# Designing a minibinder for an Acidilobus Jab1/MPN protein

A binder for this site must cover a greasy patch of helix and strand while accommodating the charged side chains and exposed backbone around it. Burying the patch is favorable, but polar groups stripped of water need new partners. The target is a predicted Jab1/MPN-domain metalloprotease from Acidilobus, and the binder has 85 residues. All structures and binding effects here are computed, not measured.

Target sequence: MRSLVIGRGLAEHLRMLSMGRSEETGLCLGIGNRVLALEPAENVLRSPTEFMANPLDIVAGYAVAENLGVEVVALYHTHPGGLPVPSDKDAEGMRLWPLPWIIASRSGLRAWVLSNDAPEEIAIEIV

Starting binder: MKKRGFYIDKEDIKNDPDAREFFRMLIRALVRKMGPYMTDEDKELLEEWMAILDDADADDDVFTDDFIDSMNEVIARVLEAMLSQ

Backbone model:
């Protein structure tokens, strides 16, 4: 079973981002299953309840990772005023970008992967 | 309203050897691959950072807010320049 590891500092940063007005999204960069940096991407829907990352920003983020010799470990997005659980729209995004997703809310972070075409929660350890 | 760009957390760098090694990898990649996007001043700063990080006595005092903020500014500028190609 896949798991993620994230530092307490970066986890708190994601939680603070979730307290904004709109959903924020981007790439989690790191090595293996360790999330060590964030590279923001534009949320093109500008909706408090739905998001869609700009695919050009996602492609650019993969180029950033390649040039830096690091990995794209996950994608992240925030649910202002919501729960850290994927919506149906989030699941569609996961099918497009099928890597782990970290969803942050005021209550904390939860991590998800697609399994049998549906989101399944995976462990995320805060260290 | 804060600008959002490439972000690495100062407390993680101070407290986590994996975050410090990742930071070192980033700086090494900048020196090796991204010189065309860097000023001479950026290159001098990177050499200072590498010397500090390679003196691996793991003293948290070297990871000041100013040090980390300076690195993040250079990384963000260089990445933006690269992506504008």
């Amino acid at each position: 079973m896949r798991s993620l590891v994230i530092g307490r500092g970066l986890a708190e940063h994601l939680r603070m981002l979730s307290m904004g007005r709109s959903e924020e999204t981007g790439l989690c960069l790191g090595i293996g299953n360790r999330v060590l940096a964030l590279e923001p991407a534009e949320n093109v829907l500008r909706s408090p309840t739905e998001f869609m990352a700009n695919p050009l920003d996602i492609v650019a983020g993969y180029a950033v990772a390649e040039n830096l010799g690091v990995e794209v470990v996950a994608l992240y997005h925030t649910h202002p005023g919501g729960l850290p659980v994927p919506s149906d729209k989030d699941a569609e995004g996961m099918r497009l970008w099928p890597l782990p997703w970290i969803i942050a809310s005021r209550s904390g972070l939860r991590a998800w992967v697609l399994s049998n075409d549906a989101p399944e929660e995976i462990a995320i350890e805060i260290v | 309203m804060k600008k959002r760009g490439f972000y690495i957390d100062k407390e993680d760098i101070k407290n986590d050897p994996d975050a410090r090694e990742f930071f070192r990898m980033l700086i090494r990649a900048l020196v090796r691959k991204m010189g065309p996007y860097m000023t001479d001043e950026d290159k001098e700063l990177l050499e200072e950072w590498m010397a500090i990080l390679d003196d691996a006595d793991a003293d948290d005092d070297v990871f000041t807010d100013d040090f980390i903020d300076s690195m993040n500014e250079v990384i963000a500028r260089v990445l933006e320049a690269m992506l504008s190609q």

The binder initially runs its N-terminal loop along a target strand, pairing the backbone of its Y7 with that of target L38. Its second and fourth helices cover nonpolar target residues including L29, I31, V64 and L68. Each variant is built on the best design so far and compared with it.

1. Change: F6A, A19V, A29V and L79I. Predicted effect on the binder's hold: much looser. Beforehand, binder F6 rests on target A37, A19 grazes target L36, and A29 and L79 meet target L68. The variant has no reliable modelled placement, so its contacts are unknown. Removing a ring while adding three β-branched side chains to helices may spoil the fit, but no single replacement can be blamed. None is kept.

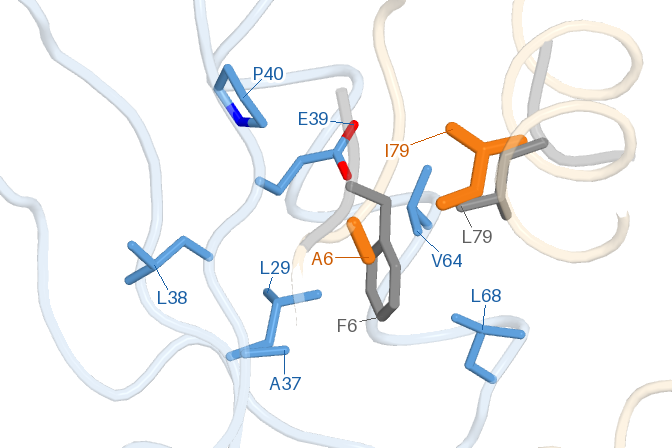
F6A and L79I near target A37, V64 and L68, with old side chains gray, new ones orange and target residues blue. Throughout, dashed lines are the polar contacts of just the one model drawn; the description keeps to bonds found in a majority of the models.

2. With K2I, F6L, D12E and K33R, the complex is predicted to be more stable. Binder I2 lies against target A41 and E42, where lysine had no lasting partner, and L6 adds target L29 and E39 to its A37 contact. E12 trades hydrogen bonds to the backbone of target G9 and L10 for a salt bridge with target R34. R33 hydrogen-bonds to the backbone of target N67, and the unchanged R4 gains a salt bridge with target D57. Any of these could contribute, and all four replacements are carried forward.

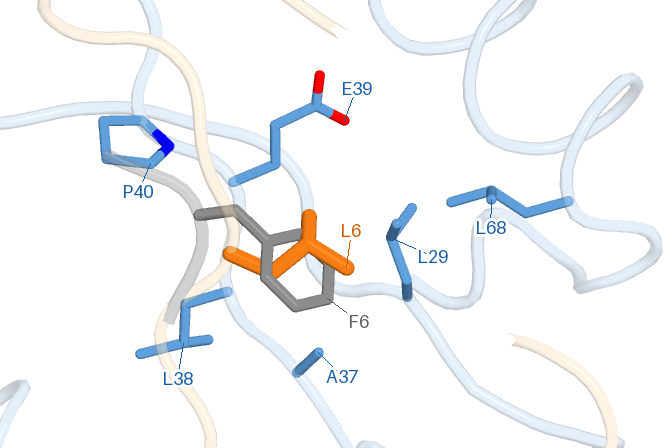
F6L beside target L29, A37 and E39.

3. The G5K, I8F, L26I and I27L variant, set against the best design so far, is a stronger predicted binder. The contacts hardly explain why. In the loop, binder F8 meets target A37 as isoleucine did, and K5 only brushes the target. In the second helix, I26 still touches target L68, while position 27 stays off the interface. This becomes the best design so far.

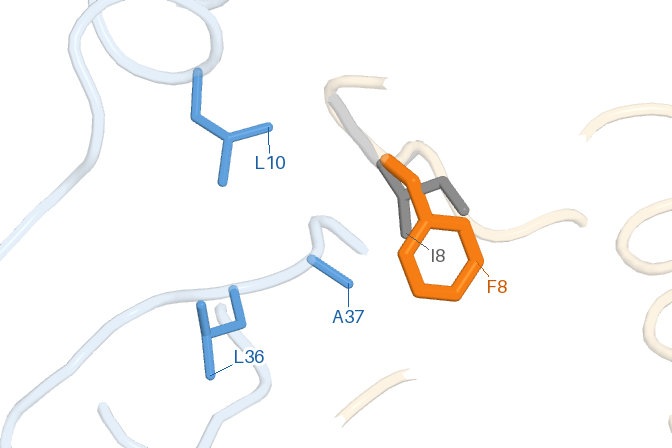
I8F near target L10, L36 and A37.

4. In the R4E, E12D, F22Y and L79H variant, the predicted hold is far weaker. No dependable pose emerges. Binder R4 had salt bridges with target E39 and D57, which glutamate would probably repel. F22 lay among target L29, I31, L36 and V70, and L79 against target V64 and L68, both unpromising places for added polarity. E12D also shortens the reach toward target R34. The variant is discarded.

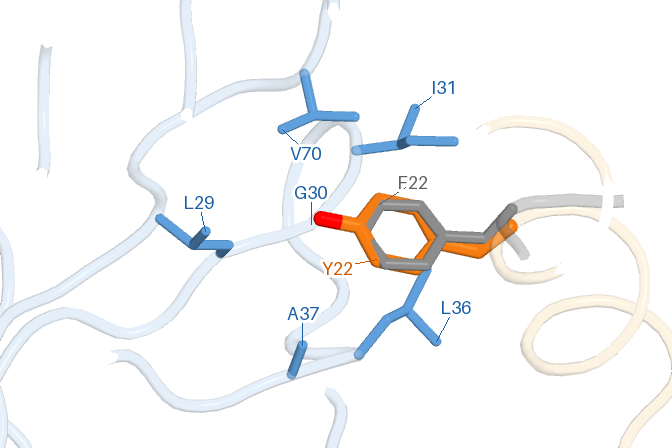
F22Y among target L29, I31, L36 and V70.

5. The E47R form is predicted to grip the target about as tightly. Position 47, in the binder's third helix, has no persistent target contact with either side chain, which probably explains why reversing its charge matters so little. E47 stays.

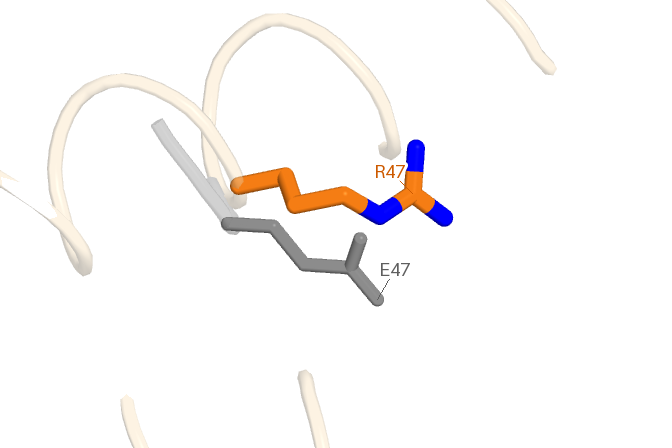
E47R, with no target residue near enough to draw.

6. The binder is modified by D9A, and its predicted affinity holds roughly steady. Alanine still lies against target G9 and L10 but loses the aspartate's hydrogen bond to the G9 backbone. Binder E12 picks up backbone hydrogen bonds to both target residues, perhaps compensating. D9 is retained.

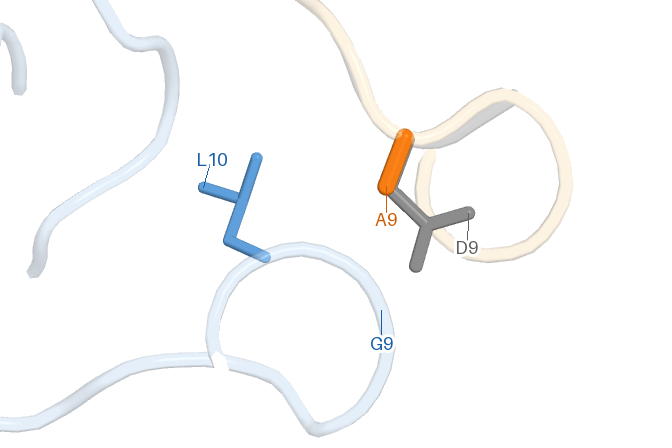
D9A beside target G9 and L10.

7. Change: R4L, R33V, M82R and L83F. Predicted effect on the hold: much looser. Binder L4 cannot form the salt bridges with target E39 and D57, and V33 loses the bond to the target N67 backbone. In the last helix, R82 hydrogen-bonds to target N67, and F83 moves from target A60 to A63, V64 and N67. These new contacts apparently fail to offset the losses, and the set is dropped.

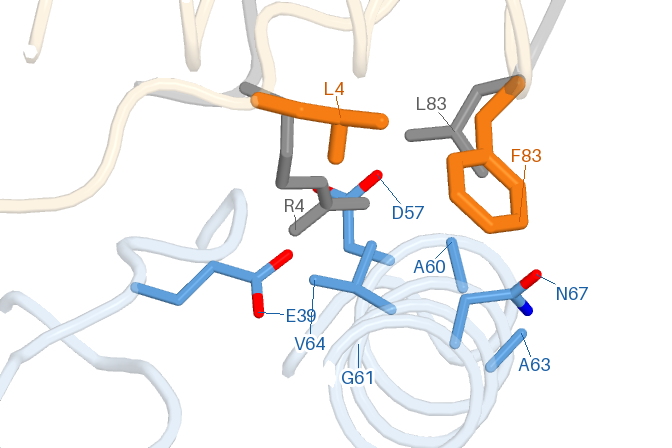
R4L and L83F near target E39, D57, V64 and N67.

8. With Y7L, the complex is expected to be far less stable. Leucine preserves the backbone pairing with target L38 and the contact with target H13, but no longer reaches target L10. Binder E12 also leaves target R34 for the nearby backbone. Backbone pairing alone thus seems insufficient, and the larger, flat ring probably fills this space better. Y7 stays.

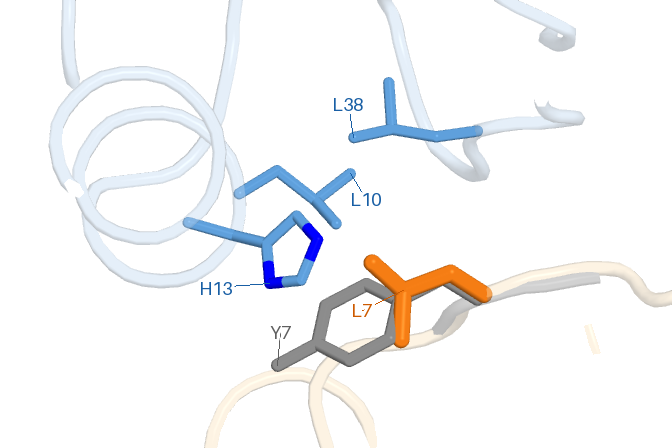
Y7L beside target L10, H13 and L38.

9. The R33V variant, set against the best design so far, is a much weaker predicted binder. Arginine hydrogen-bonds to the backbone of target N67, near the end of a helix where carbonyls often lack partners. Valine is short, has no side-chain donor and only skims N67; it also suits the binder's own helix less well. This replacement alone could account for much of the loss in variant 7. R33 stays.

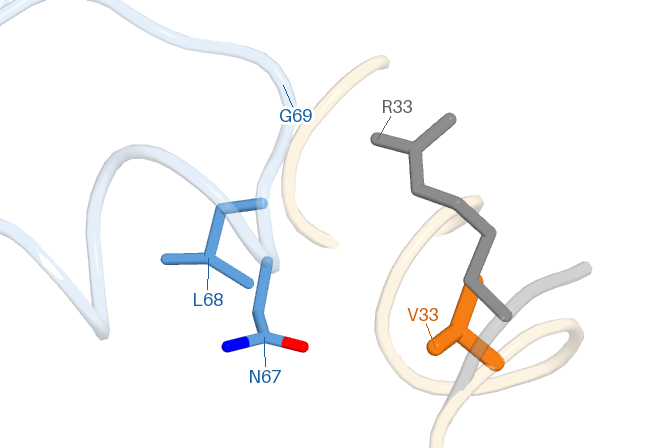
R33V near target N67, L68 and G69.

10. In the R4F, K5V, F8D and L79K variant, the predicted hold is far weaker. The binder shifts, so that V5 pairs with the target L38 backbone and touches target L10 and H13, neighbors of Y7 in the earlier pose. F4 finds target L29 and L68 but forms no salt bridges, D8 leaves target A37, and K79 exchanges target L68 for a salt bridge with target E39. The loop appears to have slipped into a poorer register, and nothing is kept.

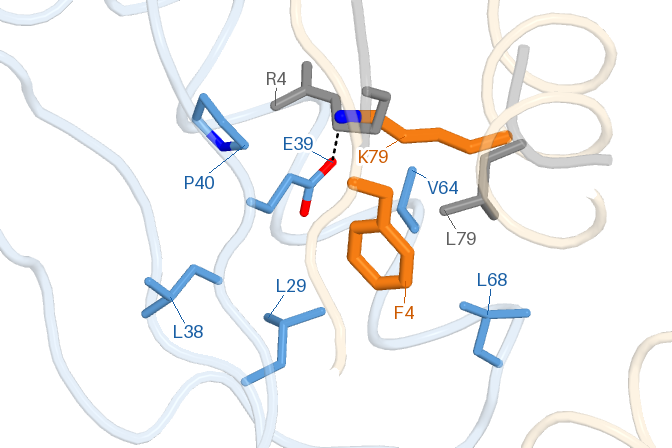
R4F and L79K near target L29, E39, V64 and L68, with the old binder laid onto the new pose.

11. The F8H form is predicted to grip much less tightly. Binder F8 lies against target A37, and with histidine the complex cannot be modelled with confidence. Since isoleucine also makes this contact, the position probably needs nonpolar character more than a ring. F8 stays.

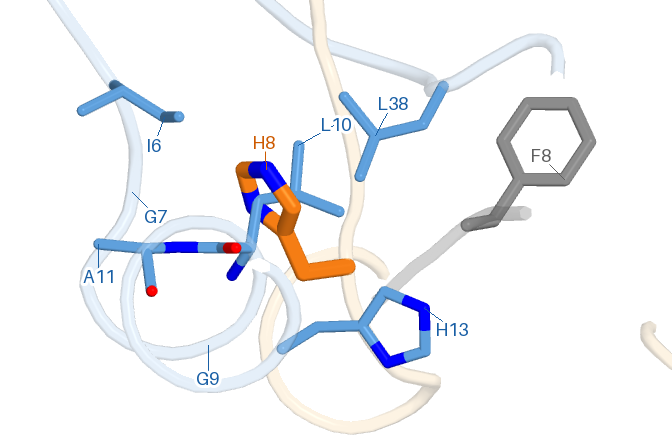
F8H near target G9, L10 and L38, with the variant laid onto the earlier design's pose.

12. The binder is modified by I2L, K5Q, A19P and F22L, and its predicted affinity falls sharply. No trustworthy pose is available to inspect. Proline at 19 may distort the binder's second helix, and leucine at 22 may underfill the space among target L29, I31, L36 and V70. I2L could also disturb the contact with target A41 and E42. These effects cannot be separated, and the variant is set aside.

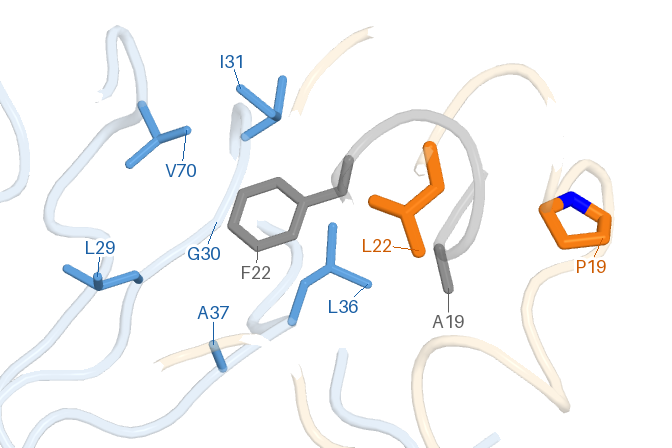
F22L and A19P near target L29, I31, L36 and V70, with the variant laid onto the earlier design's pose.

13. Change: E80N. Predicted effect on the hold: tighter. Neither side chain at this position in the binder's last helix keeps contact with the target. However, binder M1 now rests against target D57, and the I2 backbone hydrogen-bonds to it. Removing a negative charge may ease the approach to an acidic surface, although the contacts do not establish this. E80N is carried forward.

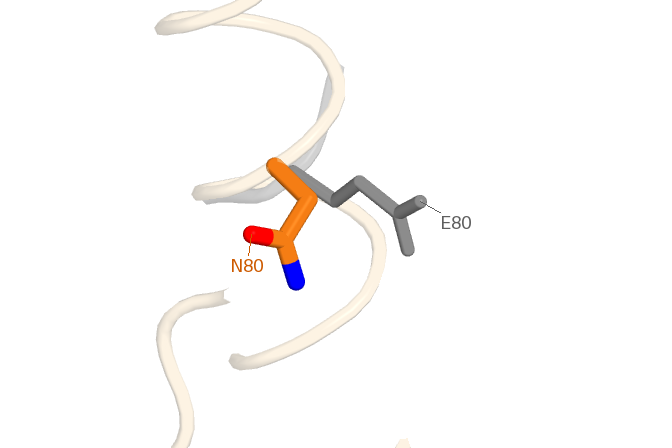
E80N, with no target residue near enough to draw.

14. With I2K, D9A, M25R and T64L, the complex is predicted to be less stable. Binder K2 gives up target P40, A41 and E42 and the backbone bond to target D57. A9 again lacks the bond to target G9, R25 touches target I31 and V70, and L64 stays clear of the target. D9A was tolerated earlier, so I2K is a plausible but unproven cause. None is kept.

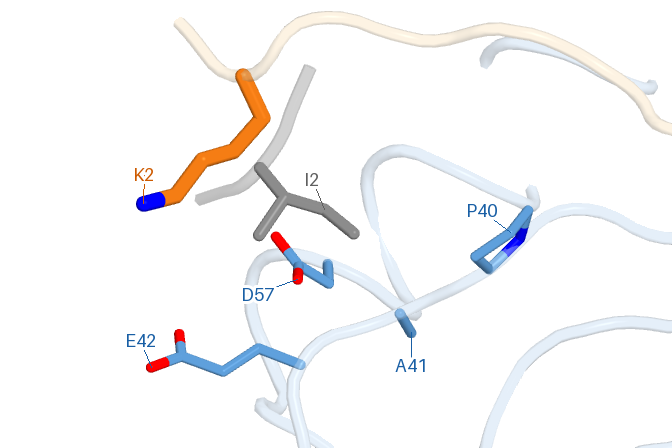
I2K near target P40, A41, E42 and D57.

15. The I2Y, R4Y, Y7F and R33M variant, set against the best design so far, is a weaker predicted binder. Binder Y2 loses hold of the target, Y4 exchanges the salt bridges for contact with target A60, and M33 cannot bond to the target N67 backbone. F7 keeps target L10, H13 and L38 but loses the tyrosine's hydrogen bond to H13. That ring and a new salt bridge from binder K3 to target D57 may limit the damage. The variant is not adopted.

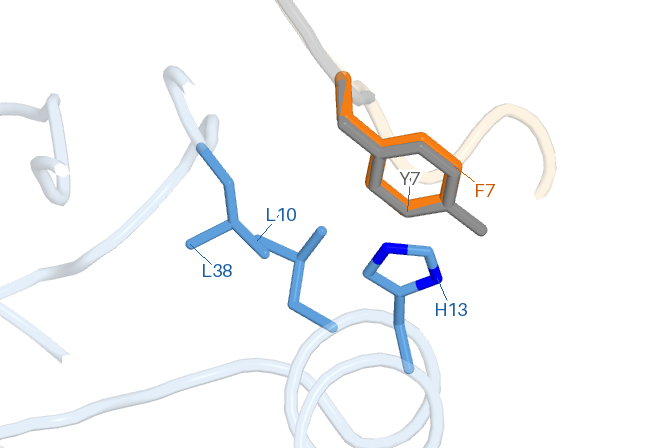
Y7F beside target L10, H13 and L38.

16. In the M25R variant, the predicted hold is essentially unchanged. Both side chains lie against target I31 from the binder's second helix, arginine presumably using its hydrocarbon stem. This suggests that M25R is not behind the decline in variant 14. M25 stays.

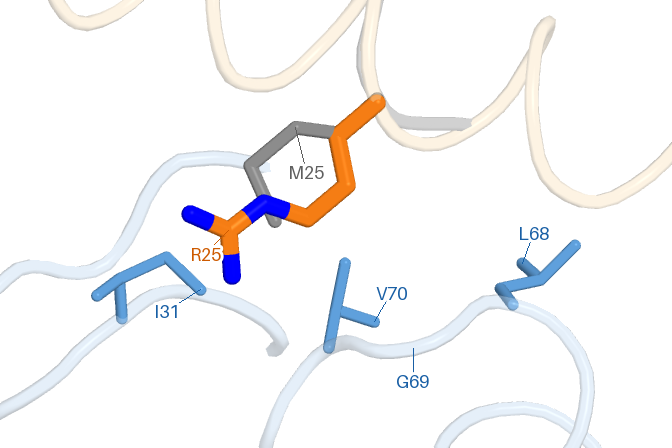
M25R near target I31, L68 and V70.

Variant 13 is the best overall, with a confidently modelled interface and much stronger predicted binding than the start. It carries K2I, G5K, F6L, I8F, D12E, L26I, I27L, K33R and E80N.

Final binder: MIKRKLYFDKEEIKNDPDAREFFRMILRALVRRMGPYMTDEDKELLEEWMAILDDADADDDVFTDDFIDSMNEVIARVLNAMLSQ

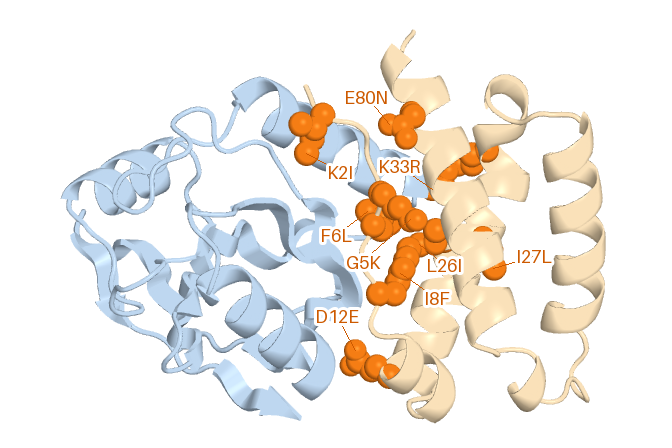
The final complex, with the target pale blue, the binder pale orange and side chains that differ from the start as orange spheres.

The predictions favor a binder loop paired with the target L38 backbone, presenting an aromatic ring at 7 to target L10 and H13 and a nonpolar side chain at 8 to target A37. They also favor a long hydrogen-bond donor at 33 for the target N67 backbone. Single replacements support these three preferences, along with neutral asparagine over glutamate at 80.

On less direct evidence, from grouped replacements, the predictions favor isoleucine at binder position 2, arginine at 4 for target E39 and D57, and F22 and L79 over the greasy patch. Binder positions 9, 25 and 47 tolerate the replacements tried. The changes to avoid are shrinking side chain 7 or 33, making 8 polar and, more tentatively, removing the positive charge at 4 or adding polarity at 22 and 79.